User: How does this nanobody sit on its target, a bacterial RNA-binding S4 domain-containing protein?
Target: MRDVEVVKVPVELYKILKFEGLVSSGAEAKAVIAEGQVKVNGEVEIQKRKKIIPNDIVEFGAEKLRIVLP
Starting nanobody: EVQLVESGGGLVQPGGSLRLSCAASGYTVSTNTVGWYRQAPGKGREFVAAIDRDGDTLYADSVKGRFTISRDNSKNTVYLQMNSLRAEDTAVYYCAALRTPLSPPEYWGQGTQVTVSS

Co-folded model of the target and the binder:
């Protein structure tokens, strides 16, 4: 698990996937979320625009990110 | 050497509009992330907007729907269109070079003053 510093919170889940490079496009980010491939705080999240706040943990594939403030 | 030069600031009435420009050199805007920050008197610099290499954007909640970030790759320039300006938008606006729209800035421009006053 790695910490990811973000300058703006809350931030939509799909933007985290896109901007952190876990997927190649915003459309891909929305698709993998809708397909149930992403967890937030240990639970599958299907809402592509889920508002992510500091200390939330986002999991996709082998990536496990904790969202933190700078 | 990375240089970011802001322009387009000025005095405007509430409800008015301004367009800021950020001309970059030593930094290709079409393959990198560029953002805007602002600093009001007596406050720290705060995130305003950013655009990544694919054209995907991120906005501070306080400006969403009023400000639009865009770019012209042929001029290596990023813009901030500011509409429906309010007194609280008064600040020095800085262009910034970013790794991602979410990350803290690596390089800063000199800033351009925007004053919203009746």
């Amino acid at each position: 698990m790695r910490d990811v510093e973000v300058v703006k919170v809350p931030v939509e889940l799909y933007k985290i996937l896109k901007f952190e490079g876990l997927v190649s496009s915003g459309a891909e980010a929305k698709a993998v979320i809708a397909e149930g491939q992403v967890k937030v705080n240990g639970e599958v999240e299907i809402q592509k625009r889920k508002k992510i706040i500091p200390n939330d943990i986002v999991e996709f594939g082998a990536e496990k990110l904790r969202i933190v403030l700078p | 050497e990375v240089q970011l030069v802001e322009s387009g600031g000025g005095l405007v009435q509430p409800g008015g509009s301004l367009r800021l420009s950020c001309a970059a050199s030593g930094y290709t805007v079409s393959t990198n992330t560029v953002g805007w920050y602002r600093q009001a008197p007596g406050k720290g610099r705060e995130f305003v907007a950013a655009i990544d290499r694919d054209g995907d954007t991120l906005y501070a909640d306080s400006v969403k729907g009023r400000f639009t970030i865009s770019r012209d790759n042929s001029k290596n320039t990023v813009y901030l269109q500011m509409n429906s300006l309010r007194a609280e938008d008064t600040a020095v606006y800085y262009c910034a070079a970013l790794r991602t729209p979410l990350s803290p800035p690596e390089y800063w421009g000199q800033g351009t003053q925007v004053t919203v006053s009746s």

Model: Every structure and binding effect here comes from a prediction model, not from measurement. Numbering is sequential along each chain. In CDR2, D52, D54 and D56 form salt bridges with target K18, T57 makes a backbone hydrogen bond to K15, and L58 rests against K8 and F19. In CDR3, P101 meets target F19, while L102 nestles among V6, V11, I16 and F19 and hydrogen-bonds backbone to backbone with V7. Framework D61 pairs with target K8.

User: With that as the template, what about mutating the nanobody's D to E at position 52, T to F at 57, T to I at 100 and L to F at 102?

Model: Computed binding goes down sharply, with no reliable placement on the target. An aromatic ring may crowd the hydrophobic patch that holds L102, but any of the mutations could contribute.

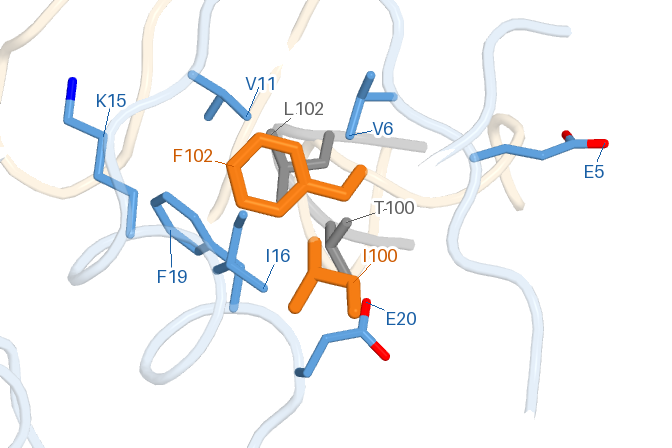
Mutations L to F at 102 and T to I at 100 near target V11, I16 and F19, with old side chains gray, new ones orange and target residues blue. Here and below, any dashes link polar atoms that lie close in one sampled model; the discussion ignores those that don't recur across predictions.

User: D to T at position 56 with P to D at 101?

Model: This variant is a far poorer predicted binder, and its position is uncertain. It removes a charge facing target K18 and puts one beside F19, where burial is probably costly.

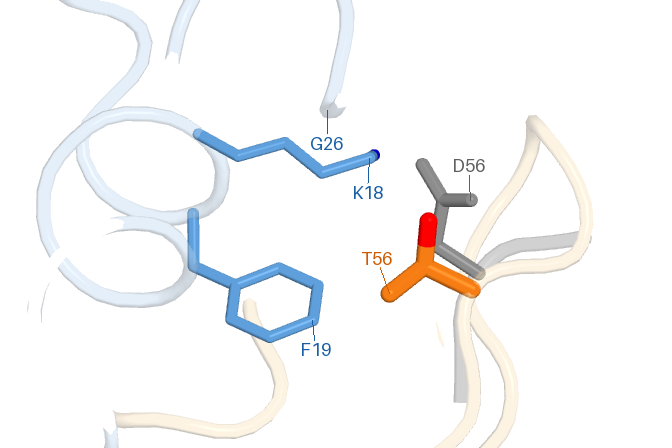
D to T at 56, with target K18 and F19.

User: D to M at position 52 and L to Q at 58?

Model: The pair is predicted to weaken binding greatly, leaving no trustworthy pose. Methionine cannot keep the salt bridge to target K18, and polar glutamine may suit F19 less than leucine does.

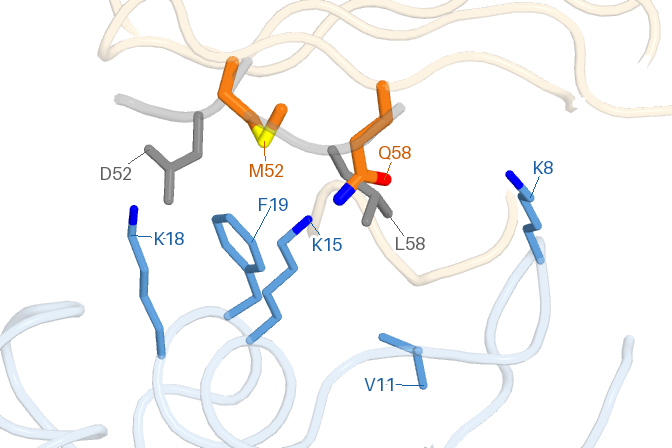
L to Q at 58 and D to M at 52, with target K8, K18 and F19.

User: D to L at position 54, D to S at 56, Y to F at 59 and S to T at 103?

Model: Computed binding stays about level, so the template stands. All three salt bridges to target K18 disappear, including that of the unmutated D52, while nanobody L58 gains contact with K15. Those bridges appear dispensable in this variant.

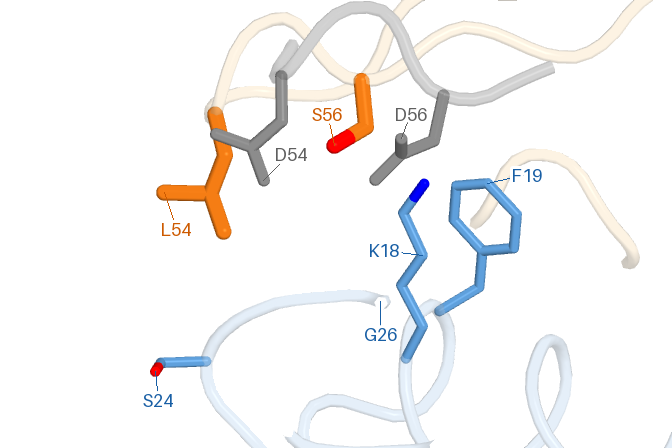
D to S at 56 and D to L at 54, with target K18, F19 and S24.

User: L to V at position 58 and P to I at 101?

Model: Predicted binding falls steeply, and no pose is convincing. Both original residues lie against target F19. The replacements are hydrophobic too, so reach or proline's rigidity may matter.

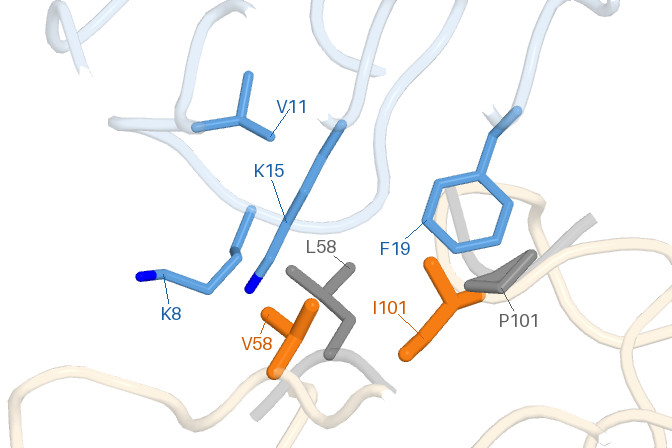
L to V at 58 and P to I at 101, with target K8 and F19.

User: D to I at position 56, T to E at 57, T to M at 100 and L to R at 102?

Model: This is a much poorer predicted binder, with no dependable placement. Arginine brings charge to the nonpolar spot by target I16 and F19, a plausible cause, though position 56 also gives up its partner for K18.

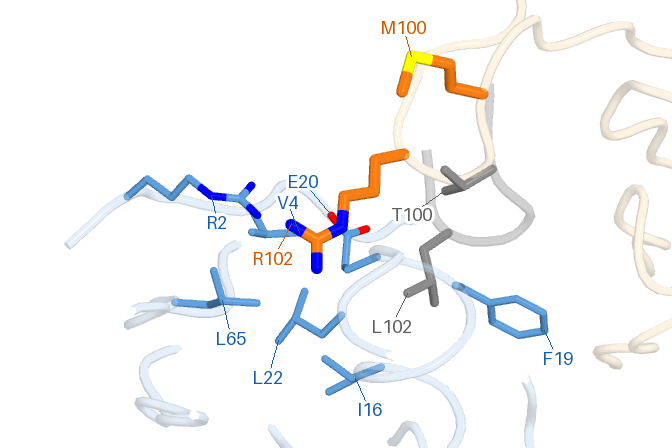
L to R at 102 and T to M at 100, with target I16, F19 and E20.

User: L to I at position 58 and S to M at 103?

Model: Computed binding drops heavily, and the pose becomes unreliable. Isoleucine branches nearer the backbone and may fit target K8 and F19 less well. Alternatively, methionine may be too bulky where serine only grazes E5 and V7.

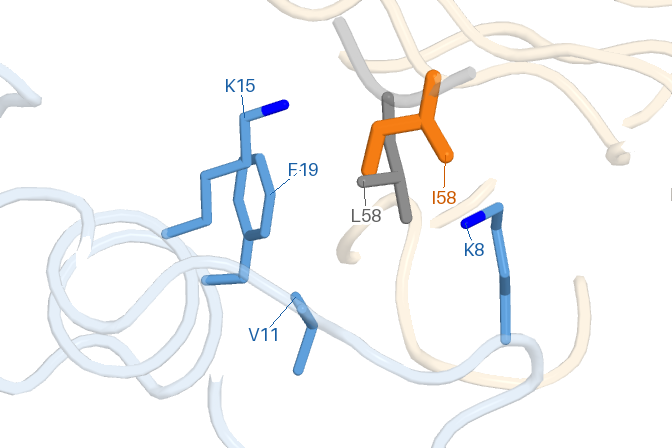
L to I at 58, with target K8, K15 and F19.

User: T to N at position 100 and L to P at 102?

Model: Together they are predicted to weaken binding severely, with no settled pose. Proline lacks leucine's reach and a backbone NH, so it could disturb both the packing and the hydrogen bond to target V7.

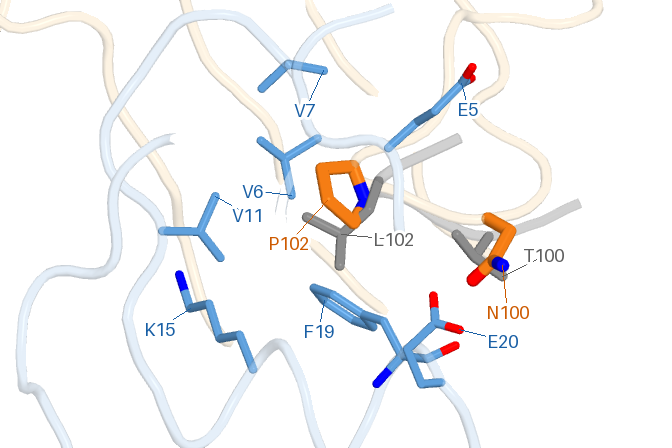
L to P at 102 and T to N at 100, with target V7, V11 and F19.

User: D to Y at position 54, D to T at 56, T to V at 100 and P to F at 101?

Model: The variant is a far weaker predicted binder and cannot be placed reliably. Two partners of target K18 go, but an earlier variant tolerates that, which casts suspicion on the CDR3 mutations beside F19.

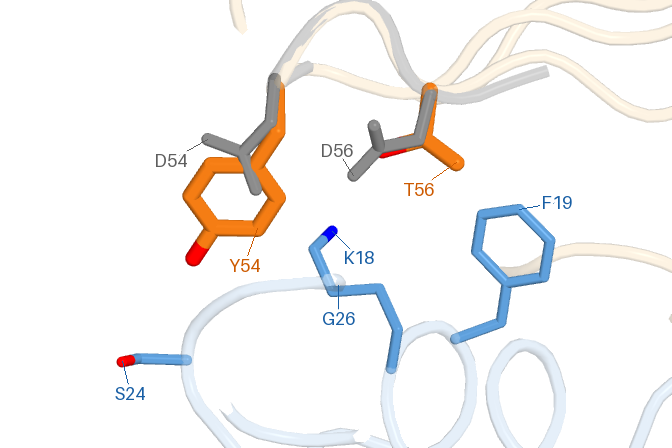
D to T at 56 and D to Y at 54, with target K18 and F19.

User: D to N at position 54 and P to W at 101?

Model: Computed binding goes far down, without a credible pose. Asparagine removes a charge near target K18, while tryptophan may overfill the space proline occupies against F19.

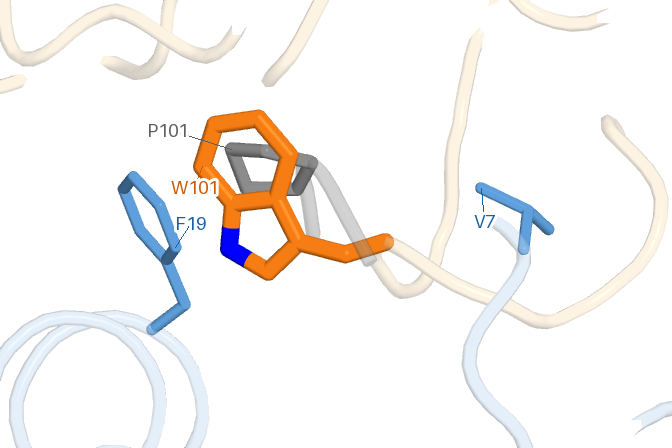
P to W at 101, with target V7 and F19.

User: D to N at position 52, L to A at 98, T to S at 100 and P to L at 101?

Model: Predicted binding is much weaker. Nanobody L101 still lies against target F19, but positions 52 and 54 lose their bridges to K18, and T57 loses its hydrogen bond to K15. Touching F19 is apparently not enough.

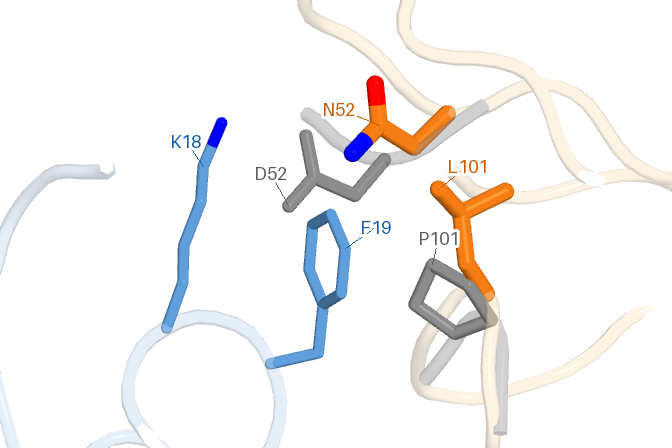
P to L at 101 and D to N at 52, with target K18 and F19.

User: D to N at position 54 and T to R at 57?

Model: This pair is predicted to strengthen binding, and the variant becomes the template. Nanobody L58 gains contact with target K15, yet positions 52 and 54 lose their K18 bridges and R57 only brushes K18 and F19. The contacts do not explain the gain.

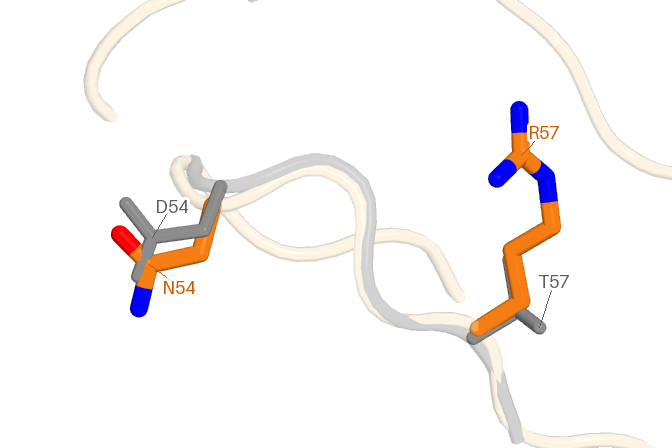
T to R at 57 and D to N at 54, with the old binder laid onto the new pose.

User: From there, N to D at position 54 and T to S at 100?

Model: Computed binding goes down a long way, although D52 and D54 regain their bridges to target K18. In this template T100 sits against target F19, whereas serine hardly reaches it, so the missing methyl group may matter.

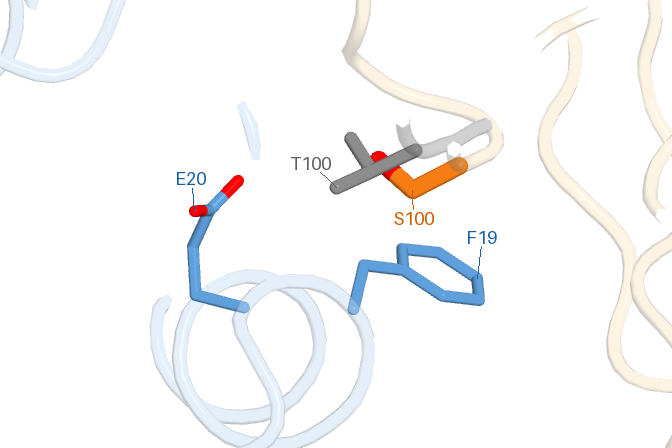
T to S at 100, with target F19 and E20.

User: D to E at position 52, R to N at 57, L to I at 58 and P to E at 101?

Model: This variant is a far poorer predicted binder, with an uncertain pose. It reshapes the residue lying against target K15 and F19 and puts a charge beside F19. Either could hurt.

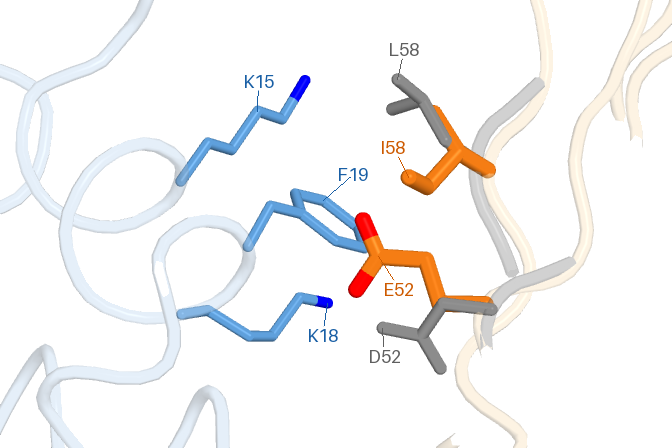
L to I at 58 and D to E at 52, with target K15, K18 and F19.

User: T to S at position 28, V to L at 34, T to S at 100 and P to L at 101?

Model: These are predicted to weaken binding greatly, leaving no reliable placement. Positions 28 and 34 have no lasting target contact, so altering both CDR3 residues on target F19 seems the likelier cause.

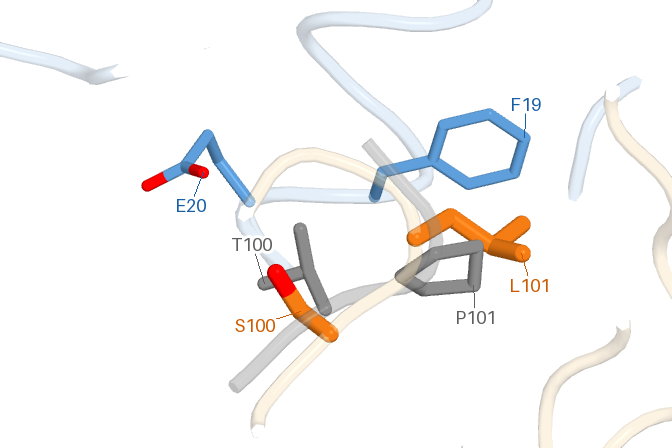
P to L at 101 and T to S at 100, with target F19 and E20.

User: T to S at position 28, N to D at 54, R to T at 57 and L to S at 98?

Model: Computed binding goes up, making this the template. The restored D54 bridges to target K18, and T57 again bonds to K15. Framework Y37 and F47 gain contact with target V7, while nanobody L58 leaves K15 and F19. Neither new serine touches the target steadily.

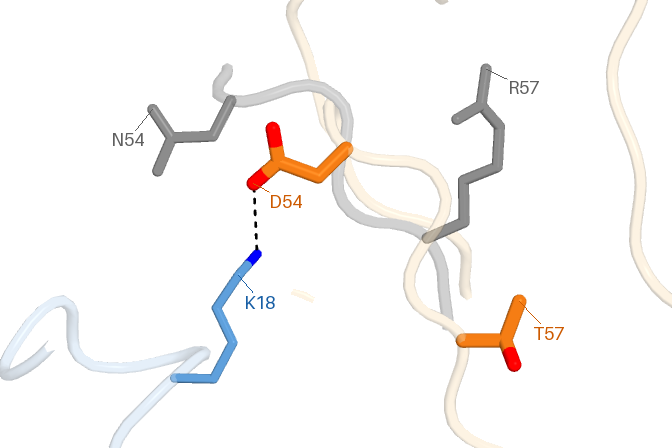
R to T at 57 and N to D at 54, with target K18.

User: Which design is best overall?

Model: That last variant, a far better predicted binder than the start, with a confidently modelled interface.
Final nanobody: EVQLVESGGGLVQPGGSLRLSCAASGYSVSTNTVGWYRQAPGKGREFVAAIDRDGDTLYADSVKGRFTISRDNSKNTVYLQMNSLRAEDTAVYYCAASRTPLSPPEYWGQGTQVTVSS

It differs from the start only by T to S at position 28 and L to S at 98. They presumably act indirectly, perhaps by settling the loops, and neither is tested alone. Compared with the start, nanobody R99 now forms a salt bridge with target E20, and T100 sits more firmly on F19.

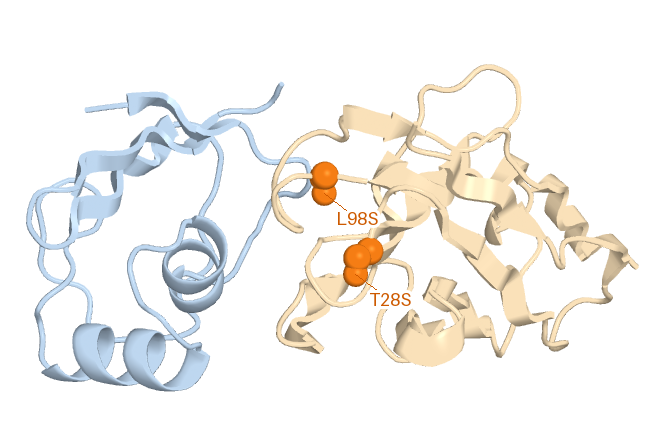
The final complex, with the target pale blue, the nanobody pale orange and side chains differing from the start as orange spheres.

User: What does this target want from a binder?

Model: The predictions favor a closely fitted, largely nonpolar surface around target F19 and V7: threonine at nanobody position 100, proline at 101 and leucine at 102, supported by Y37, F47, L58 and P104. Around it, they favor aspartates at 52 and 56 facing target K18, D61 facing K8 and R99 facing E20. Positions 54, 56 and 57 allow some variation, so salt bridges alone are a poor guide.

They argue against replacing D52, L58, T100, P101 or L102, even conservatively, and against added charge or bulk beside target F19. Every variant altering one of those five is a far poorer predicted binder, though always with other mutations present.